# Mutating a minibinder against an AsnC-family regulator

The target was an AsnC-family transcriptional regulator from Staphylothermus.

Target sequence: MKEIIAFLRVEAGKENEILEKLSSLNEVKEACIVFGEYDIIAHFKIDIEEDLLPQATIIKAHRIISEKLHGIEGITDIVFLPVGESFIKRRGPVQVEIPVPINNPTD

Starting minibinder: MSELMRRALLERYRRMSDEELERTLRRIIRKMGPEIFERFARELERIVPGVGGDEESIIEAIKRSDRAGKDAALELLVEFSERR

This is the structural model for those sequences.
Amino acid sequence: MKEIIAFLRVEAGKENEILEKLSSLNEVKEACIVFGEYDIIAHFKIDIEEDLLPQATIIKAHRIISEKLHGIEGITDIVFLPVGESFIKRRGPVQVEIPVPINNPTD
Amino acid sequence: MSELMRRALLERYRRMSDEELERTLRRIIRKMGPEIFERFARELERIVPGVGGDEESIIEAIKRSDRAGKDAALELLVEFSERR
């Protein structure tokens, strides 16, 4: 089971519609509309087989999520937070994880 | 918003350049509306010296802050970033 945070940009006016569609997915634990650079934050739990290389598991999870979201009209951009287990389990100040090595548009 | 999602948004803000953060601050402030903005500015003033009641003073005060001040201000921004 992998937990992934995604930031979504959506077409103006479709925020609530897309939030409802996200919330209906079994893989989505929580989603919120936010003000800022992106419009929605979504917390995914993905049941996938772990690879010997943890980064490969994360990349596979990102691909699965992207495929599921492709069927939702109005999502214009998806950015994944590069997280490891230490980020998810920590409380207090956030420790920056090393970015995923593929061309992921996280800054 | 859950604690995990708050941490994720905070991490996003912390990785922004000064230019990206300024753009994001302007977007958030303009979407807050006057009542929520006044509350945000008042709470921010307790954390960051020199904050006035206008968008420009807030942006400049955050940009000038040391790391600890920025972290505290960004945590407050996360609290005000969720649409209610």

Every structure and binding outcome here was computed, and none was measured.

## Round 1: Arg7Lys and Arg83Phe

The binder's Arg7, in helix 1, lay against target Phe87 and hydrogen-bonded to the backbone of Phe87 and Arg90. Its Arg83, in the tail, hydrogen-bonded to target Asn16, paired backbones with Ile33 and rested on Ile33 and Phe35.

With Arg7Lys and Arg83Phe, binding was expected to decrease relative to the starting design, which remained the incumbent. The variant could not be placed reliably on the target. Losing arginine's hydrogen-bonding groups may have mattered, but neither mutation was tested alone.

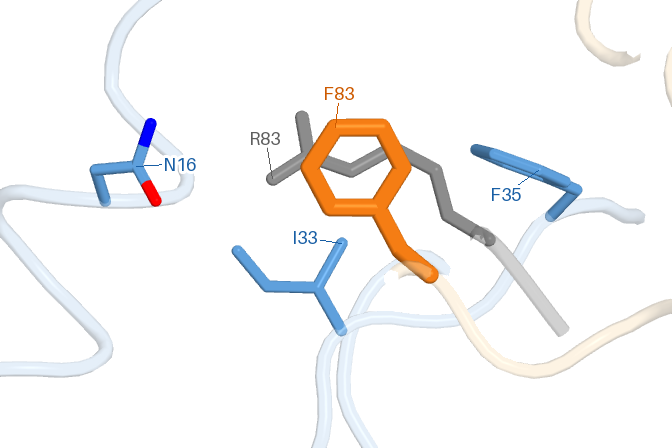
Arg83Phe beside target Asn16, Ile33 and Phe35, with the old side chain gray, the new one orange and target residues blue. In every panel, a dashed line is a polar contact in that particular model; the discussion ignores those that don't recur across predictions.

## Round 2: Met5Leu, Ser81Leu and Glu82Arg

The binder's Met5, in helix 1, covered target Glu30, Ala31, Cys32, Ile41 and His43. Its Ser81, in helix 5, paired backbones with target Phe35, while Glu82 only grazed the stretch from Cys32 to Phe35.

After these mutations, predicted affinity was about the same, and none was kept. Leu5 retained target Glu30, Cys32 and Ile41, Leu81 added packing against Phe35, and Arg82 stayed peripheral. Small gains and losses may have cancelled.

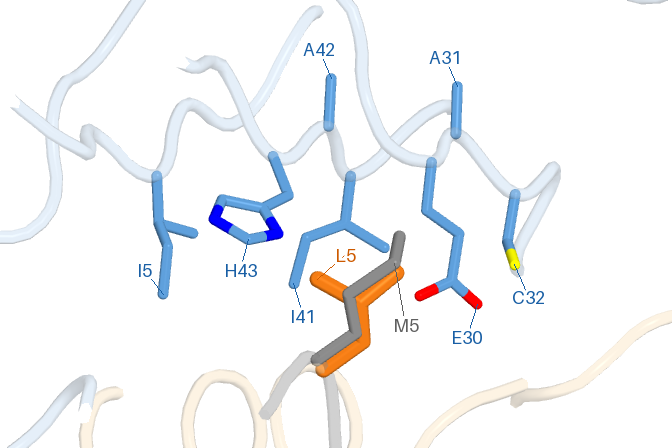
Met5Leu among target Glu30, Cys32, Ile41 and His43.

## Round 3: Tyr13Phe

The binder's Tyr13, in helix 1, only brushed target Phe35.

For Tyr13Phe, the computed call was much better, and this variant became the incumbent. Phe13 settled against target Gly36, while binder Leu9 reached Val34 and binder Thr24 reached Glu37. The backbone bonds from binder Ser81 and Arg83 disappeared. Burying a hydroxyl without a partner is costly, so removing it probably let the binder sit more comfortably against this target loop.

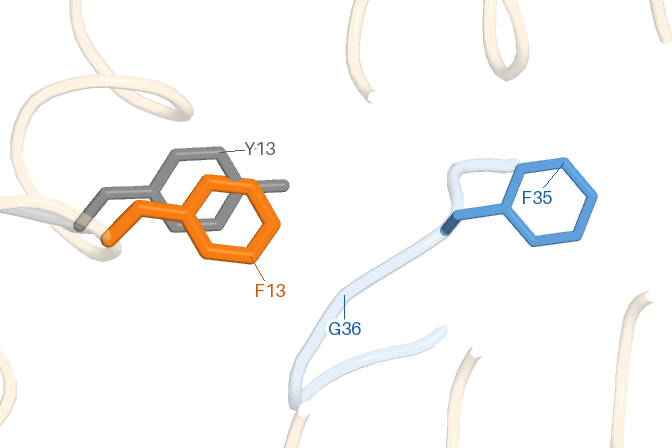
Tyr13Phe beside target Phe35 and Gly36.

## Round 4: Met5Leu and Glu82Asp

The binder's Met5 still covered the target's strands around Cys32 and Ile41, and its Glu82 had no lasting contact.

Set against the incumbent, the predicted affinity of this variant came out about even, so it was dropped. Leu5 touched target Ile5, Glu30 and Ile41, and Asp82 found no partner. Leucine appeared to be a fair substitute for methionine on this largely nonpolar patch.

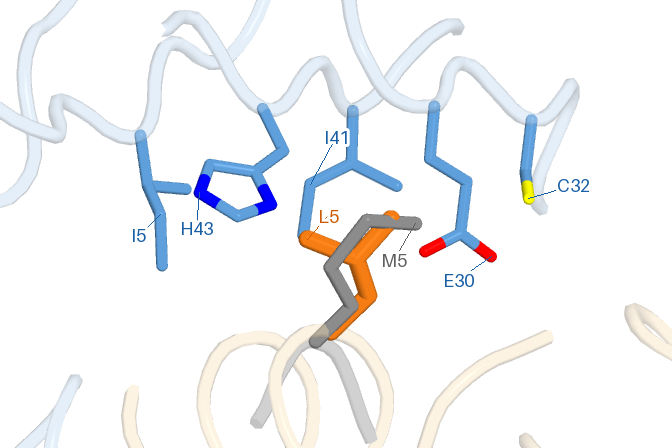
Met5Leu with target Ile5, Glu30, Cys32, Ile41 and His43.

## Round 5: Met16Glu and Ile36Thr

The binder's Met16, in a loop, leaned on target Glu37, and its Ile36, in helix 3, leaned on target Phe35.

With Met16Glu and Ile36Thr, binding was expected to fall sharply, and the incumbent stayed. Glu16 brought a negative charge close to target Glu37, Thr36 lost hold of Phe35, and the binder shifted. Charge repulsion and lost hydrophobic cover were both plausible causes.

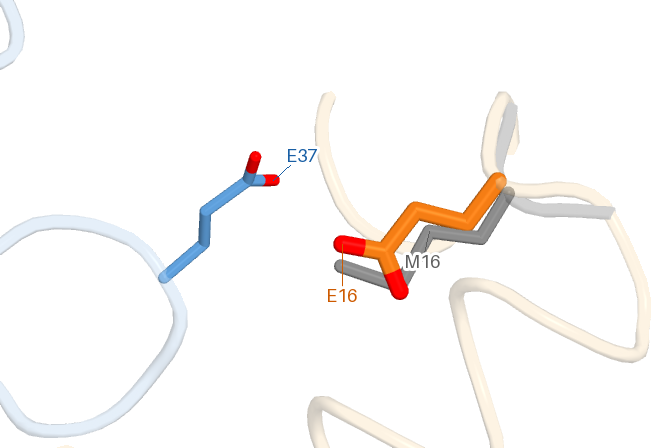
Met16Glu next to target Glu37.

## Round 6: Met5Leu, Leu9Met and Thr24Val

Besides Met5 on the target's strands, this round changed the binder's Leu9, which touched target Val34, and its Thr24, in helix 2, which touched Gly36 and Glu37.

After these mutations, predicted affinity was higher, and all three joined Tyr13Phe in the incumbent. Leu5 lay on target Ile5, Glu30 and Ile41, Met9 kept Val34, and Val24 kept Glu37. Binder Ser81 and Arg83 regained their backbone bonds, although Phe13 left target Gly36. Earlier variants with Met5Leu had been level, which hinted at a better fit from position 9 or 24, but neither was isolated.

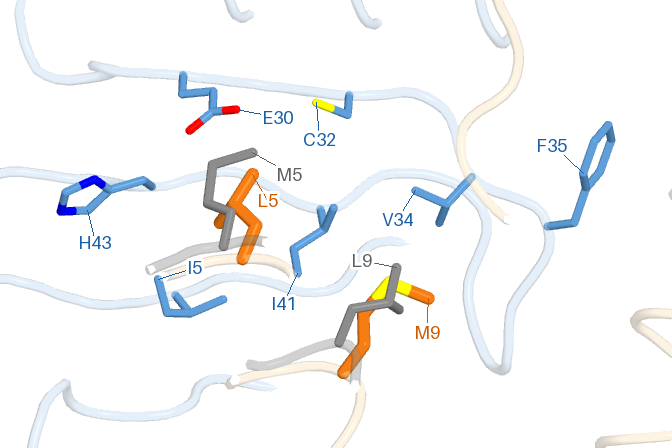
Met5Leu and Leu9Met against target Ile5, Glu30, Val34 and Ile41.

## Round 7: Met1Tyr, Arg27His and Lys31Thr

The binder's Met1 touched target Cys32. In helix 2, its Arg27 and Lys31 formed salt bridges with target Asp39. Arg27 also hydrogen-bonded to the backbone of Gly36 and Glu37, despite the nearby positive charge of target Arg9, and Lys31 lay on Phe35.

The computed call for this trio was much worse, and it was discarded. No dependable bound arrangement emerged. Histidine and threonine are shorter and largely uncharged, so they probably could not hold target Asp39, though Met1Tyr may also have contributed.

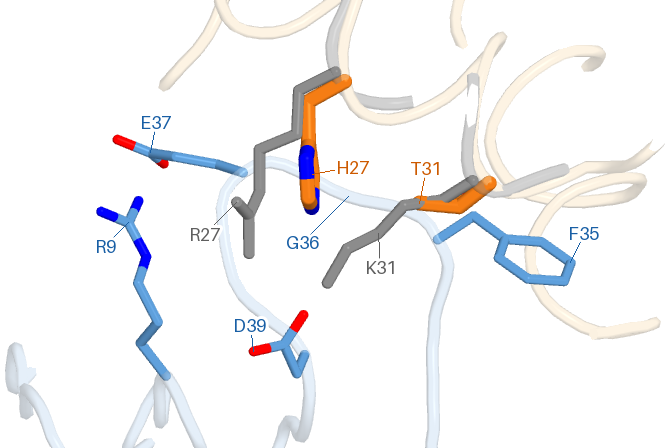
Arg27His and Lys31Thr near target Arg9, Phe35, Gly36, Glu37 and Asp39.

## Round 8: Ile28Thr

The binder's Ile28, in helix 2, sat against target Phe35 and Gly36.

The predicted affinity of Ile28Thr came out behind the incumbent's, so isoleucine stayed. Thr28 kept target Phe35 and hydrogen-bonded to the Gly36 backbone, but the binder moved and its Ser81 and Arg83 lost their backbone pairing. The new bond apparently did not repay the loss of nonpolar bulk.

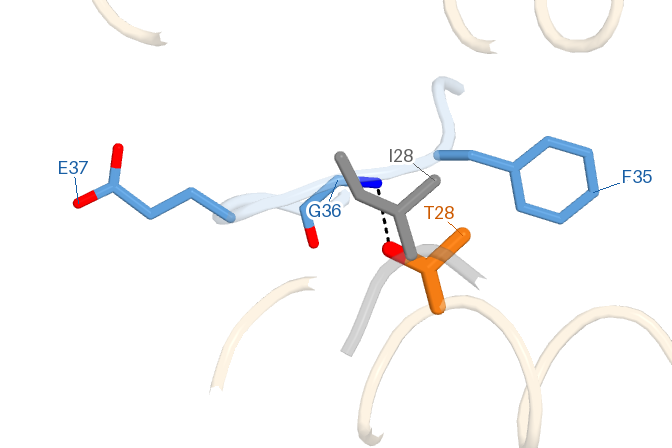
Ile28Thr beside target Phe35, Gly36 and Glu37.

## Round 9: Arg7Glu and Glu75Arg

In the incumbent, neither the binder's Arg7 nor its Glu75, in helix 5, had a lasting contact with the target.

With Arg7Glu and Glu75Arg, binding was expected to increase, and both were carried forward. Glu7 only skimmed target Phe87, and Arg75 stayed clear of the interface. Binder Ala8 gained contact with target Phe87, and binder Ser81 added a hydrogen bond to the Phe35 backbone. The benefit may have been indirect, as the mutated residues' own contacts did not explain it.

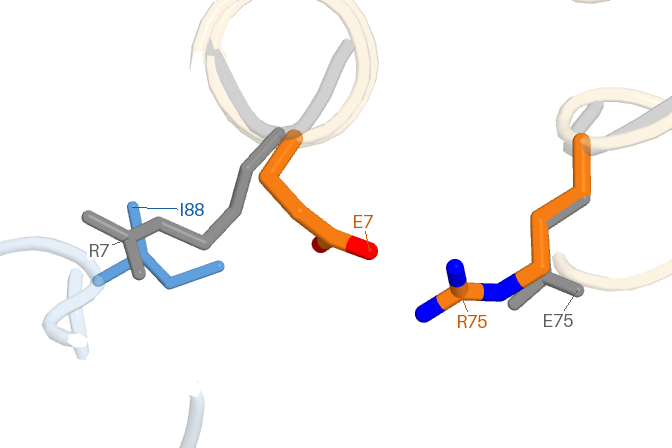
Arg7Glu and Glu75Arg, shown with target Ile88.

## Round 10: Arg15Asp

The binder's Arg15, at the end of helix 1, made only glancing contact with target Leu81.

After Arg15Asp, predicted affinity was far lower, and the mutation was rejected. Asp15 had no steady partner, binder Glu11 left target Leu81, and binder Ser81 and Arg83 lost their backbone pairing. Aspartate favors helices less than arginine does and may have suited this acidic target poorly, but the local contacts left so large a drop unexplained.

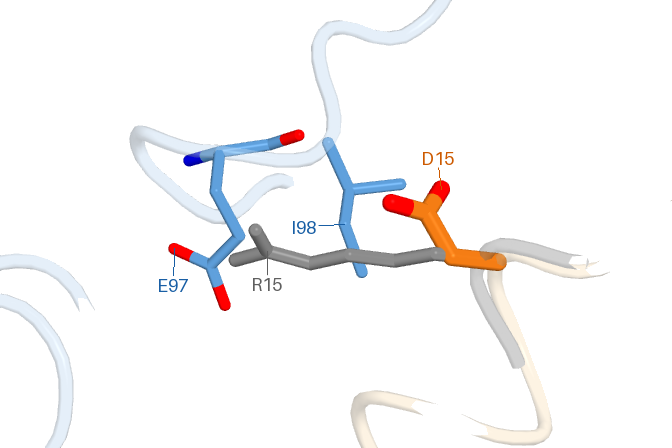
Arg15Asp with target Glu97 and Ile98.

## Round 11: Ile28Val

This round returned to the binder's Ile28, which rested on target Phe35 and Gly36.

For Ile28Val, the computed call was much worse, and the incumbent stood. Val28 touched the same residues, yet the binder shifted, its Leu4 and Glu11 leaving target Val83 and Leu81, respectively. Valine and threonine are each a carbon smaller than isoleucine, so their shared decline suggested that the full side chain set the spacing against this loop.

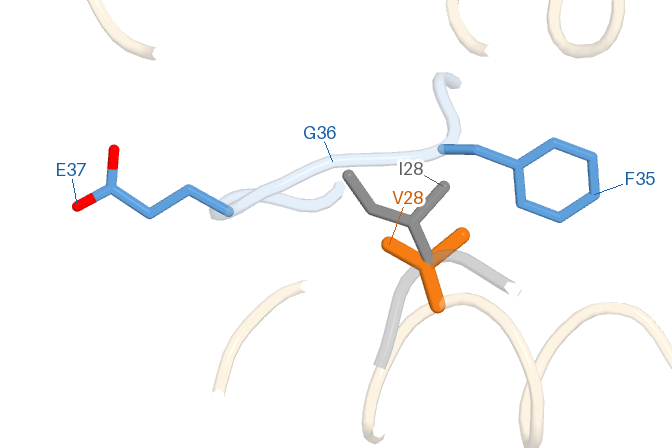
Ile28Val beside target Phe35, Gly36 and Glu37.

## Round 12: Ser65Leu

The binder's Ser65 lay in a loop away from the target.

The predicted affinity of Ser65Leu came out about even with the incumbent's, and it was not adopted. Leu65 made no lasting contact either, so its added hydrophobic surface presumably had nothing on the target to cover.

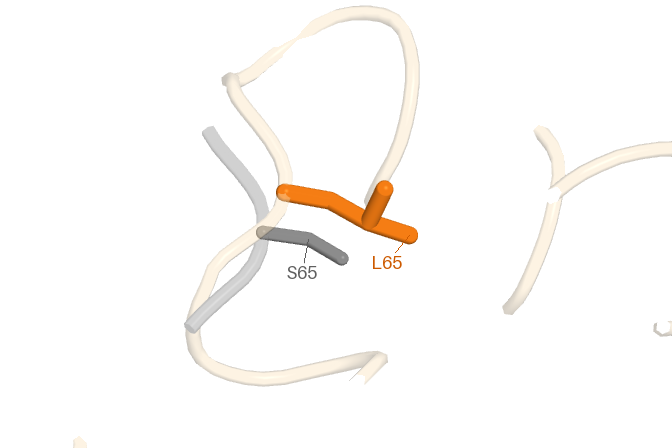
Ser65Leu, with no target residue near enough to draw.

## Round 13: Ala8Val

The binder's Ala8, in helix 1, nestled against target Ile5 and Phe87.

With Ala8Val, binding was expected to decrease greatly, so alanine stayed. Val8 additionally reached target Phe7 and Leu81, but binder Leu4 lost target His43 and binder Glu11 lost Leu81. The branched side chain probably wedged the helix out of its seat, so touching more of the target did not mean fitting it better.

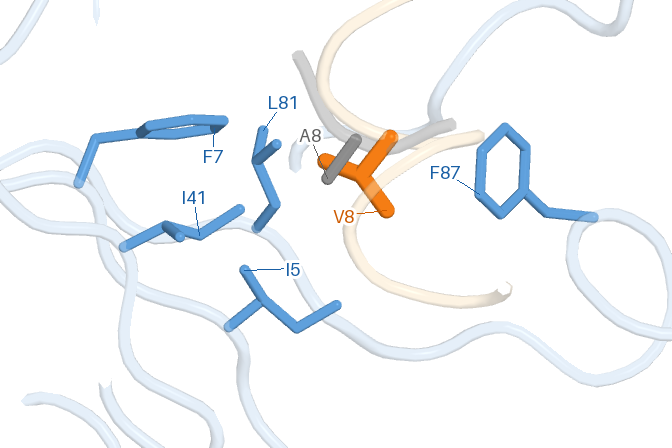
Ala8Val among target Ile5, Phe7, Ile41, Leu81 and Phe87.

## Round 14: Leu5Trp and Ala8Ser

The binder's Leu5 rested on target Ile5, Glu30 and Ile41, and a turn along the helix its Ala8 met Ile5 and Phe87.

After these mutations, predicted affinity was much lower, and neither was kept. The complex could not be modelled with confidence. Tryptophan may have been too bulky, or serine too polar for its hydrophobic surroundings; this variant could not separate the possibilities.

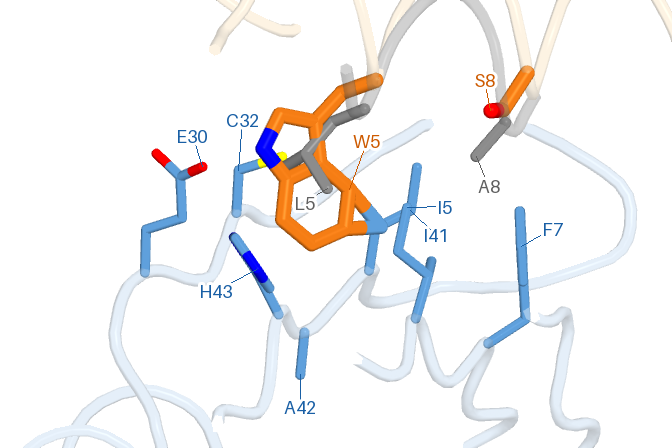
Leu5Trp and Ala8Ser facing target Ile5, Phe7, Glu30, Ile41 and His43.

## Round 15: Ser81Asn

The binder's Ser81 held the backbone of target Phe35 through both its own backbone and its side chain.

The computed call for Ser81Asn was much worse, and serine remained. Asn81 touched target Val34 and Phe35 and still hydrogen-bonded to the latter, but the backbone pairing vanished and the binder moved. Leucine had been tolerated here in round 2, among other mutations, so the amide's bonding geometry was a likelier problem than size alone.

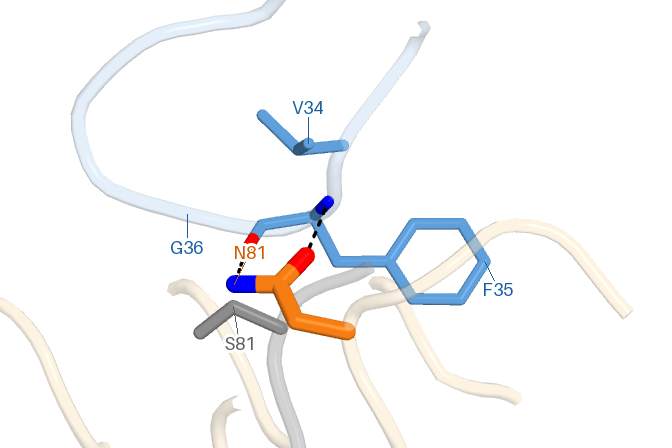
Ser81Asn against target Val34, Phe35 and Gly36.

## Round 16: Lys31Arg

The binder's Lys31 formed a salt bridge with target Asp39.

Set against the incumbent, the predicted affinity of Lys31Arg came out about level, so lysine stayed. Arg31 kept target Asp39 and also reached Glu15. Either long, positive side chain seemed adequate, perhaps because an additional exposed salt bridge gains little in competition with water.

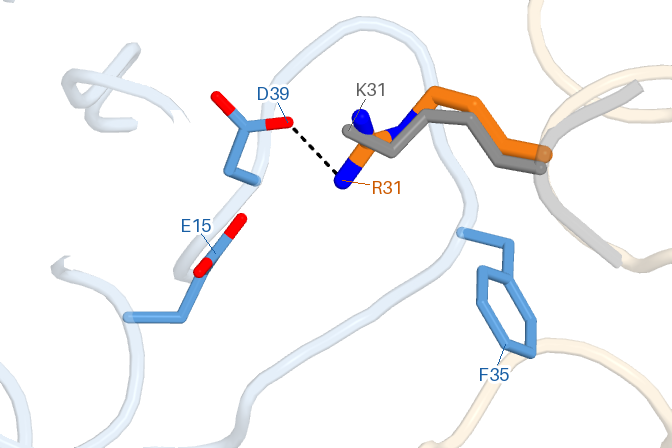
Lys31Arg with target Glu15, Phe35 and Asp39.

## Round 17: Leu5Asn

The binder's Leu5 covered target Ile5 and Ile41, alongside Glu30.

With Leu5Asn, binding was expected to drop steeply, and the incumbent was retained. No convincing placement was found. Asparagine resembles leucine in shape but is polar, which suggested that this patch needed a hydrophobic side chain.

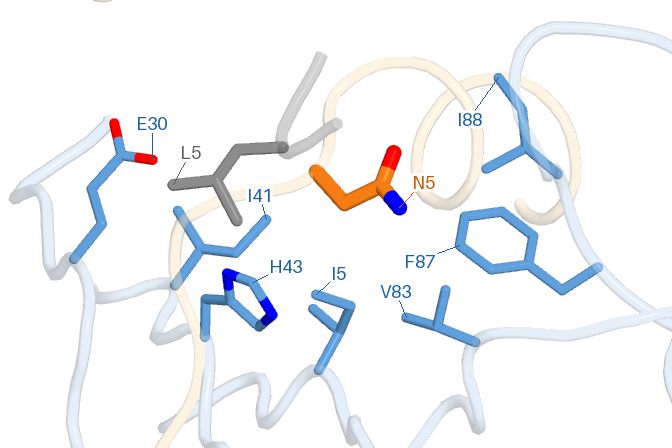
Leu5Asn near target Ile5, Glu30, Ile41 and His43.

## Round 18: Leu5Ala, Ile28Val and Glu82Lys

The binder's Leu5 lay on target Ile5, Glu30 and Ile41, its Ile28 on Phe35 and Gly36, and its Glu82 lightly against Cys32, Ile33 and Val34.

After these mutations, predicted affinity was far lower, and all were discarded. The binder had no trustworthy position on the target. Ala5 probably left a gap, but Ile28Val alone had already caused a large predicted drop, so the other mutations' effects remained uncertain.

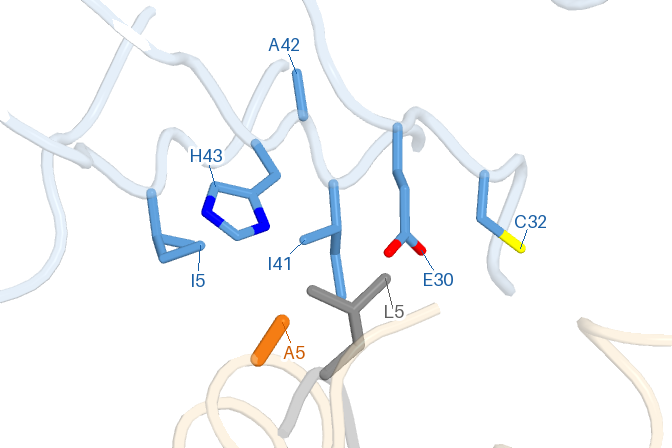
Leu5Ala facing target Ile5, Glu30, Cys32, Ile41 and His43.

## Round 19: Lys31Arg and Arg83Met

The binder's Lys31 paired with target Asp39, while its Arg83 lay on Ile33 and Phe35 and bonded to the Ile33 backbone.

For this pair, the computed call was much worse, and the incumbent held. Arg31 kept its salt bridge, but Met83 lost target Ile33 and only brushed Phe35. Since Lys31Arg alone had been level, Arg83Met was the likely cause, perhaps by loosening the binder's tail.

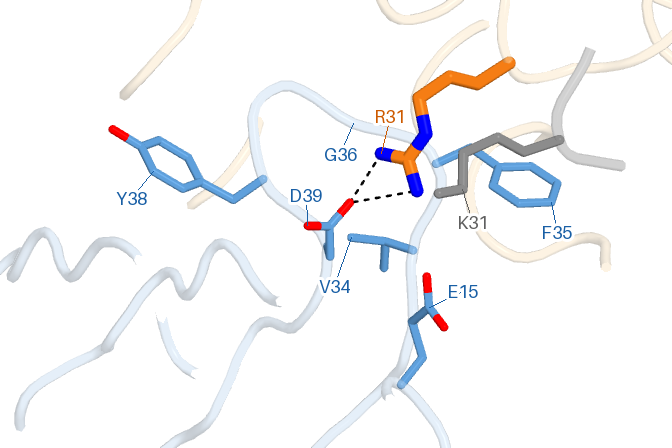
Lys31Arg near target Glu15, Phe35 and Asp39.

## The resulting design

The best design came from round 9 and carried Met5Leu, Arg7Glu, Leu9Met, Tyr13Phe, Thr24Val and Glu75Arg. Its interface was modelled with confidence, and its predicted binding was far better than the starting design's.

Final sequence: MSELLREAMLERFRRMSDEELERVLRRIIRKMGPEIFERFARELERIVPGVGGDEESIIEAIKRSDRAGKDAALRLLVEFSERR

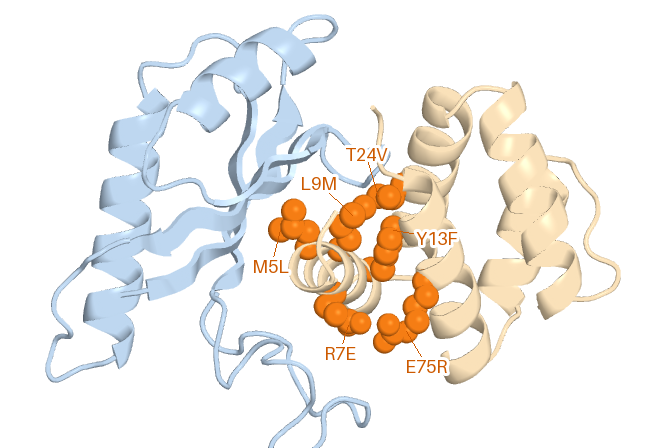
The whole final complex, with the target pale blue, the binder pale orange and side chains that differ from the start as orange spheres.

## What this target wants from a binder

Over the target's strands, the predictions favored a close, nonpolar fit from the binder's helix 1. Leu4 covered target Ile5, His43 and Val83, position 5 suited leucine or methionine against Ile41, and position 8 suited a small alanine against Ile5 and Phe87.

Around the target's Val34 to Glu37 loop, they favored hydrophobic binder residues, most clearly phenylalanine over tyrosine at 13 and a full isoleucine at 28. Met9, Met16, Val24, Met32 and Ile36 completed this surface, though none was tested alone. Positive side chains met the neighboring acids, with binder Arg12 at target Glu37, and binder Arg27 and lysine or arginine at 31 at target Asp39. In the binder's tail, the predictions favored keeping Ser81 and Arg83 along target Ile33 to Phe35.

The predictions argued against a polar residue at binder position 5, extra bulk at 8, a smaller side chain at 28, aspartate at 15 and asparagine at 81. Less certainly, they also disfavored an acid beside target Glu37 and replacing binder Arg83. Added contacts brought no predicted benefit when they unseated the rest of the interface.